Substitutions in an antibody Fv against a Micrococcaceae DUF4333 domain-containing protein

The target was a DUF4333 domain-containing protein from Micrococcaceae, possibly just one domain of it: MQAPITSTILAVAIAAAGGSYVLEDGINKAHLHNLTADVENCRLELTADFGFTGGHRTQAQASAEVAACKVSSGTLLTVRVAPGGYDYSITGTSVDLPGYTATMDTAAGGGIVIAPPAA

The starting Fv, numbered sequentially along its heavy (H:) and light (L:) chains, was: VH: QVQLKESGPGLVQPSQTLSLTCTVSGFSLTSYGVNWVRQATGRGLEWMGGVGGNGGTEYNSALKSRLTITRDTSKSQVFLKMHSLQSEDTATYYCARSINLSFWANGHLDAWGQGTTVTVSS VL: DIQMTQSPASLSASLGETVTIECRASEDIDLFLAWYQQKPGKSPQLLIYNAKMLNTGVPSRFSGSGSGTQYSLKINSLQSEDVASYFCQHYLTDPATFGGGTKLELK

Here is the predicted structure of the unmutated complex.
Amino acid sequence: MQAPITSTILAVAIAAAGGSYVLEDGINKAHLHNLTADVENCRLELTADFGFTGGHRTQAQASAEVAACKVSSGTLLTVRVAPGGYDYSITGTSVDLPGYTATMDTAAGGGIVIAPPAA
Amino acid sequence: QVQLKESGPGLVQPSQTLSLTCTVSGFSLTSYGVNWVRQATGRGLEWMGGVGGNGGTEYNSALKSRLTITRDTSKSQVFLKMHSLQSEDTATYYCARSINLSFWANGHLDAWGQGTTVTVSS
Amino acid sequence: DIQMTQSPASLSASLGETVTIECRASEDIDLFLAWYQQKPGKSPQLLIYNAKMLNTGVPSRFSGSGSGTQYSLKINSLQSEDVASYFCQHYLTDPATFGGGTKLELK
Repeated sequence: MQAPITSTILAVAIAAAGGSYVLEDGINKAHLHNLTADVENCRLELTADFGFTGGHRTQAQASAEVAACKVSSGTLLTVRVAPGGYDYSITGTSVDLPGYTATMDTAAGGGIVIAPPAA
Repeated sequence: QVQLKESGPGLVQPSQTLSLTCTVSGFSLTSYGVNWVRQATGRGLEWMGGVGGNGGTEYNSALKSRLTITRDTSKSQVFLKMHSLQSEDTATYYCARSINLSFWANGHLDAWGQGTTVTVSS
Repeated sequence: DIQMTQSPASLSASLGETVTIECRASEDIDLFLAWYQQKPGKSPQLLIYNAKMLNTGVPSRFSGSGSGTQYSLKINSLQSEDVASYFCQHYLTDPATFGGGTKLELK
């Protein structure tokens, strides 16, 4: 289980954002909150569908389900289904957060992990 | 800041084994994946394989029979070993960081090393 | 394996022009597509990930679009520093295949 990585990555993301931080940091936090919520709400929609699918999905099925999720303006969600069809990973990105990703992976406990840009 | 740097021999003879090291800084190998990509002179980029933050490895099927990727997380190093080299393996070899926080080794590559050139000649 | 076909292989354009580079996947890659810029003698650098999201520090004159099997990189108002080779890459499944590249030159 990689739960400790989630906390470390989030802390690094906040510290590494750089620039005029007082105002931009607050704006980034609001955008990150919205992005995180978009990923979590979509995960909940897929979880609610579990009873109809038996927990197994093809990539095409998962993609269609994620495409139907309602998200904040500027958010794009994508999904990858693991081999076997029972685990999946939803990745969220936002036009307001260049270089960021927010990822939920069912095989890693389902927490949302923020990866900041490399720079 | 995120950095990756490749090192290894510049010249190798056919049939020998290539050993390359990618040394990283500014991130943990348990939080991000590292992939190897090569580029022959005047040619495109070829994804070779990678190791994810969870330690899982994935390989290009065309290279899988002779390629091994390993890592030492305490030394912040990722290793590439490729057996049975031929002249077609002459290329610049890059390591690059992937956003891979789960069971996949690949992903978009958001930081790249400078590359190391390997020539395979008799 | 998913094949990535990139066109054109080379492109000449003048400063200030808009150029478009195309990338086609042999299968639906569901926005799992990145674009890279490689300047002569340098390593590739990420421009765009997830088809249309700009990486940090990338000028807004770059944009990505597309869905399914068809994707495009657009460079508005071409600058001299944009002289480079451009590569697309999918990362939906293994192997994460690259396109053949597009060499962009100034006229």

All structures and outcomes here were predicted by computation, and none was checked by experiment.

Trial 1 made H:G53->T/L:D30->E in the starting design, the first template. H:G53 had no stable target contact, and L:D30 hydrogen-bonded to target S63 (target residues carry no prefix). The pair came out behind in the prediction. L:E30 kept the bond and H:T53 found no partner, while H:F103 traded A107 for R80 and H:N106 gained a backbone bond to R80. These shifts did not clearly explain the setback.

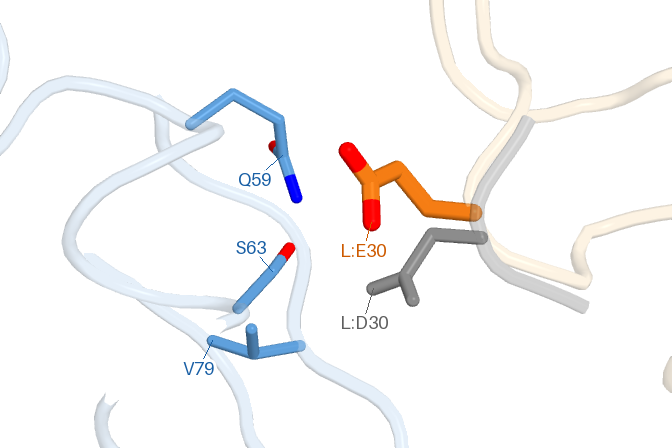
L:D30->E near Q59, S63 and V79, with the old side chain gray, the new one orange and target residues blue. These views use one predicted model apiece and draw its polar contacts as dashes; the text goes by what most predictions agree on, which may be fewer bonds.

Trial 2 tested L:F32->W/L:L92->N. L:F32 lay against T78, V79 and R80, and L:L92 against Q59 and R80. The variant fell far behind, with no reliably predicted complex. A larger ring may have crowded the target strand, or asparagine may have removed useful nonpolar contact.

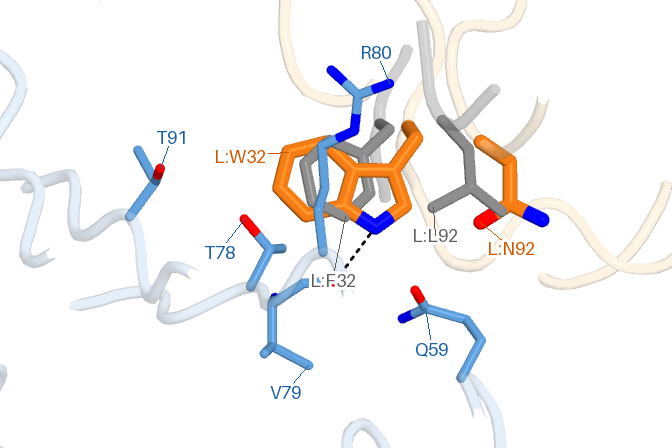
L:F32->W/L:L92->N with Q59, T78, V79, R80 and T91.

Trial 3, H:Y32->R, replaced a CDR-H1 ring resting on A115. This was expected to hurt badly, and the Fv could not be placed with confidence. A flexible, charged side chain was probably a poor substitute for an aromatic face against alanine's methyl group.

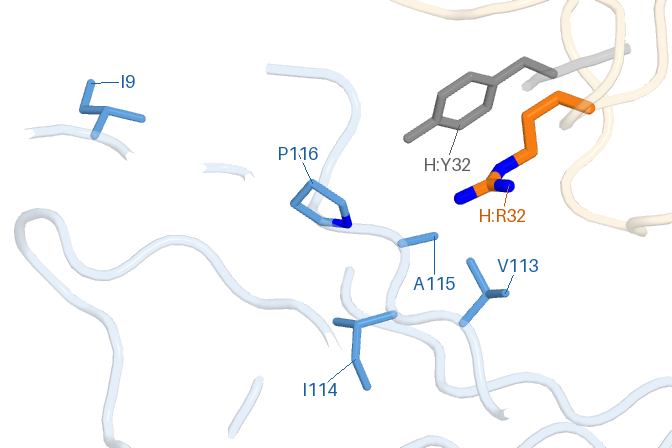
H:Y32->R beside V113, I114, A115 and P116.

In trial 4, H:G107->D altered a CDR-H3 glycine with no lasting target contact. The prediction put it far behind and gave no dependable binding mode. The loop may have needed glycine's small size or backbone freedom.

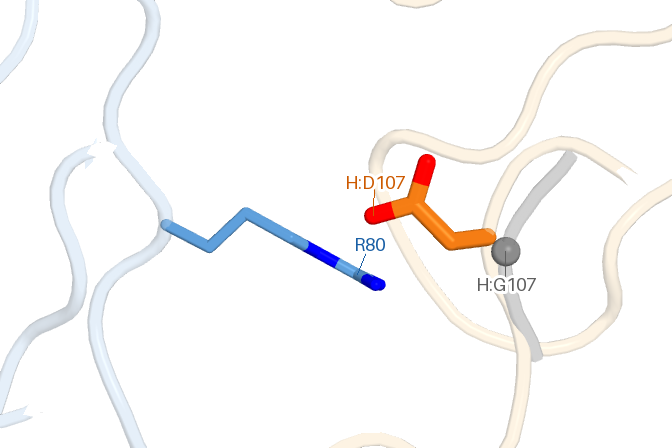
H:G107->D near R80.

Trial 5 was L:M53->L, at a CDR-L2 residue touching L76, T93 and V95. Conservative as it was, it came out far behind, leaving the arrangement of the complex uncertain. Methionine's long, unbranched chain may have reached across these residues in a way leucine could not.

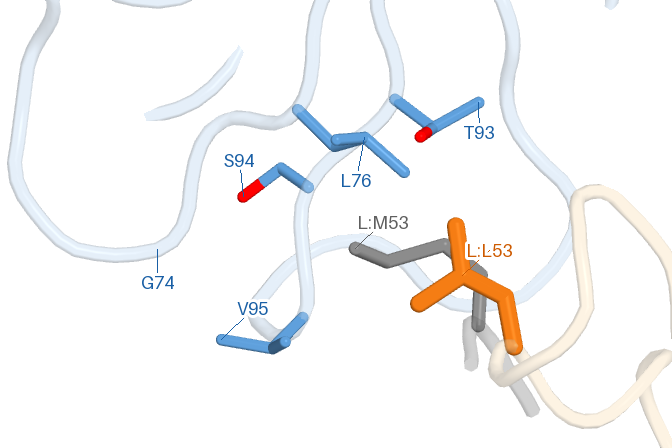
L:M53->L among G74, L76, T93, S94 and V95.

Trial 6 introduced H:A111->L at the end of CDR-H3, where alanine only grazed A118. A large loss was predicted, and no trustworthy complex emerged. There may have been too little room for leucine beside the target's tail.

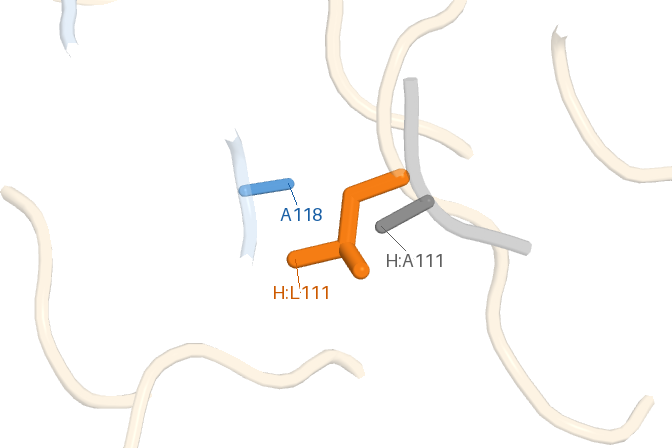
H:A111->L next to A118.

Trial 7, H:F103->G, removed a CDR-H3 ring that contacted A82, D105 and A107. The design dropped far behind in the prediction, without a convincing placement. Glycine presumably left that patch uncovered and loosened the loop.

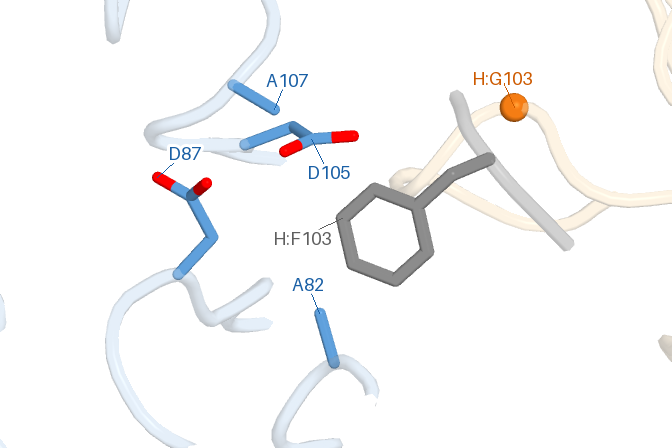
H:F103->G, overlaid on the template's pose, with A82, D87, D105 and A107.

Trial 8 made L:K52->L in CDR-L2, where lysine leaned on L76. It came out ahead in the prediction and became the template. L:L52 kept that contact, and H:D110 gained one with A118. An uncharged aliphatic side chain likely suited the target's leucine better.

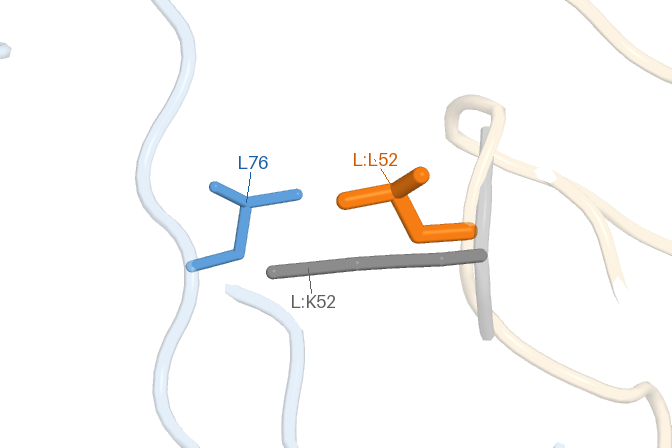
L:K52->L beside L76.

Trial 9 applied H:G107->D to the new template, the glycine again having no consistent target partner. Once more it was expected to hurt badly, and the complex remained unresolved. The repeat supported a structural role for this glycine.

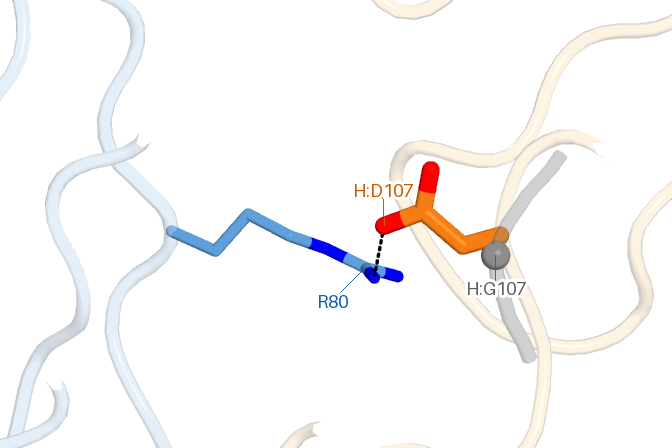
H:G107->D with R80.

Trial 10, L:L31->H, changed a CDR-L1 leucine touching L76 and T78. The substitution was expected to help and was carried into the template. L:H31 touched only L76, and H:D110 lost its firm contact with A118, so the contacts did not account for the gain. A more polar ring may have suited a partly exposed position.

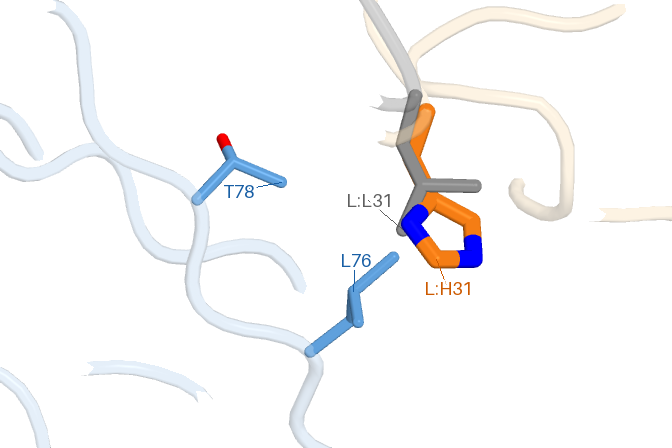
L:L31->H near L76 and T78.

Trial 11 tried H:Y32->T, again replacing the ring on A115. The prediction placed it far behind. H:T32 made no stable target contact. Elsewhere, L:L52 left L76, L:L92 no longer packed against R80, and the backbone bond between L:L54 and G99 disappeared. Taken with the arginine result, this suggested that tyrosine's broad ring helped seat the whole Fv.

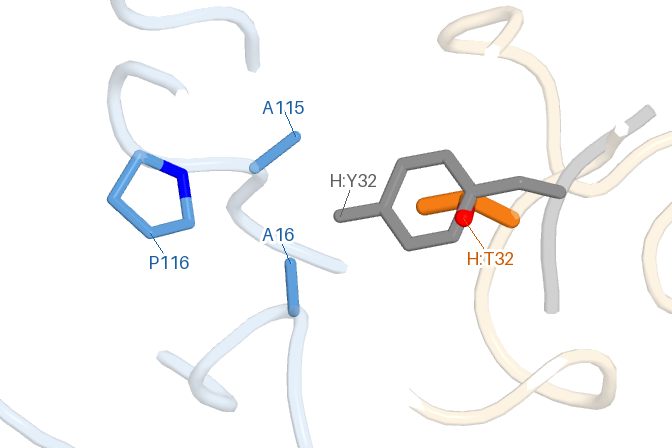
H:Y32->T with A16, A115 and P116.

Trial 12 combined H:F103->Q/L:L52->F. H:F103 then sat against A82 and A107, and L:L52 against L76. Together they were expected to hurt substantially. H:Q103 kept A107 and made a backbone hydrogen bond to D105 but lost A82, while L:F52 still touched L76. H:L101 and H:W104 found new partners in S89 and P83, but L:M53 lost L76 and L:L92 lost its packing against R80. Losing the H:F103 ring was a plausible cause, given the glycine result, although the added bulk of L:F52 could have contributed.

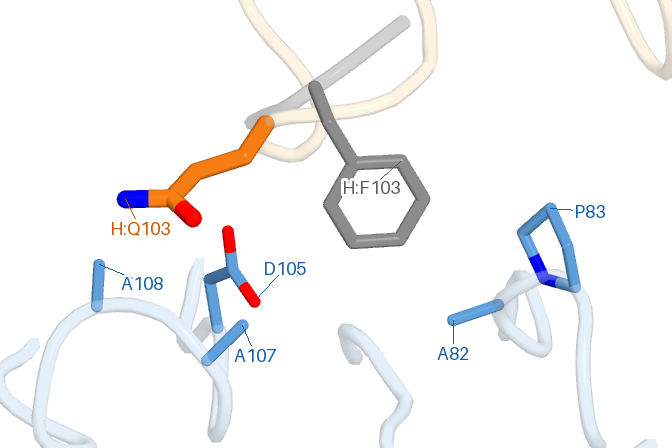
H:F103->Q among A82, P83, D105, A107 and A108.

Trial 13 was H:D110->G, at an aspartate that just brushed P116 and A118. It came out far behind in the prediction. H:G110 still skimmed A118, and L:L52 lost L76. So small a local change explained little, but an aspartate here often braces the base of CDR-H3, and glycine may have let it slacken.

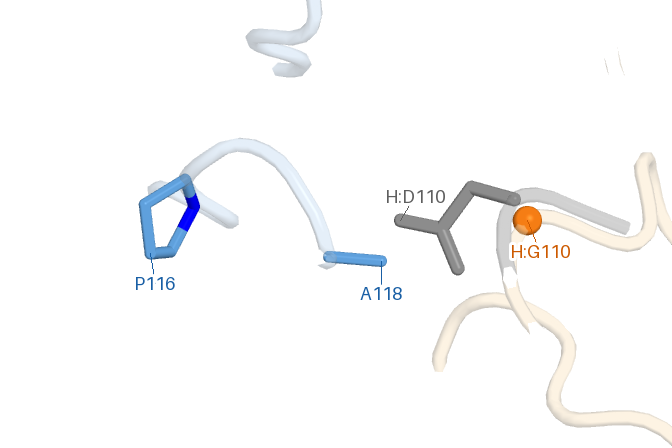
H:D110->G near P116 and A118.

Trial 14 paired H:W104->T/L:M53->S. The tryptophan covered R80, V81, A82 and S89, and the methionine spanned L76, T93, S94 and V95. The modelled result was far behind, with no credible docking. Both substitutions put small polar groups in place of large packing surfaces, and either could have been responsible.

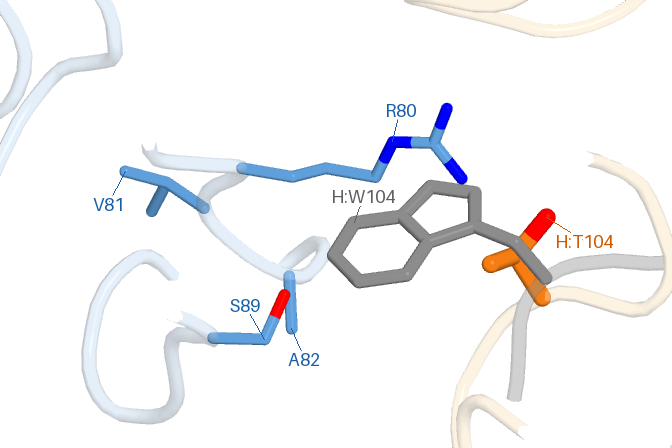
H:W104->T with R80, V81, A82 and S89.

Trial 15 made H:W104->F/L:F32->L. H:W104 had those same partners, and L:F32 lay along T78, V79 and R80. This pair came out ahead in the prediction and was kept. H:F104 touched only R80, and L:L32 touched T78 and R80. Packing appeared between H:L101 and R80, L:D30 and S63, and L:T56 and P98. Hydrogen bonds from L:N50 to T93 and L:L54 to G99 were lost, as was the packing of L:L92 against R80. Smaller but still hydrophobic side chains may have let the loops settle around R80, though neither substitution was tested alone.

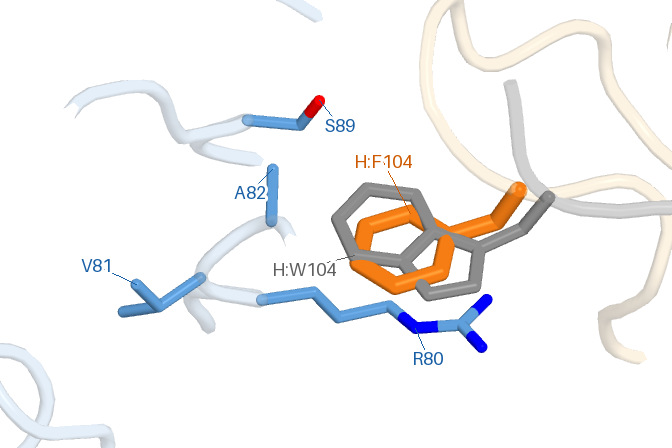
H:W104->F beside R80, V81, A82 and S89.

The best design carried H:W104->F/L:L31->H/L:F32->L/L:K52->L. It came out far ahead of the start in the prediction, with a confidently modelled interface: VH: QVQLKESGPGLVQPSQTLSLTCTVSGFSLTSYGVNWVRQATGRGLEWMGGVGGNGGTEYNSALKSRLTITRDTSKSQVFLKMHSLQSEDTATYYCARSINLSFFANGHLDAWGQGTTVTVSS VL: DIQMTQSPASLSASLGETVTIECRASEDIDHLLAWYQQKPGKSPQLLIYNALMLNTGVPSRFSGSGSGTQYSLKINSLQSEDVASYFCQHYLTDPATFGGGTKLELK

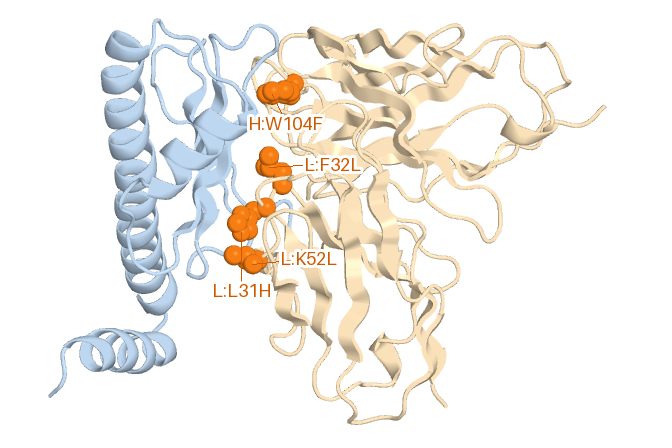
The final complex, with the target pale blue, the Fv pale orange and side chains differing from the start as orange spheres.

The predictions favored enclosing target R80 with moderately sized hydrophobic side chains, H:L101, H:F104 and L:L32, alongside hydrogen bonds from H:N106 and the backbones of L:Y91 and L:L92. Around L76 they favored leucine at L:52, histidine at L:31 and methionine at L:53, which also reached T93 to V95. Aromatic rings were preferred at H:Y32, against A115, and H:F103, against A82, D87 and A107. The best design also retained hydrogen bonds from H:S102 to D105, L:D30 to S63, and L:Y49 to the backbone of G99 and Y100, though none was tested in isolation.

The predictions argued against giving up the H:Y32 or H:F103 rings, swapping L:M53 even for leucine, putting aspartate at H:G107, removing the H:D110 side chain or enlarging H:A111 to leucine. Those last three positions hardly touched the target, yet were predicted to matter greatly, probably by shaping CDR-H3.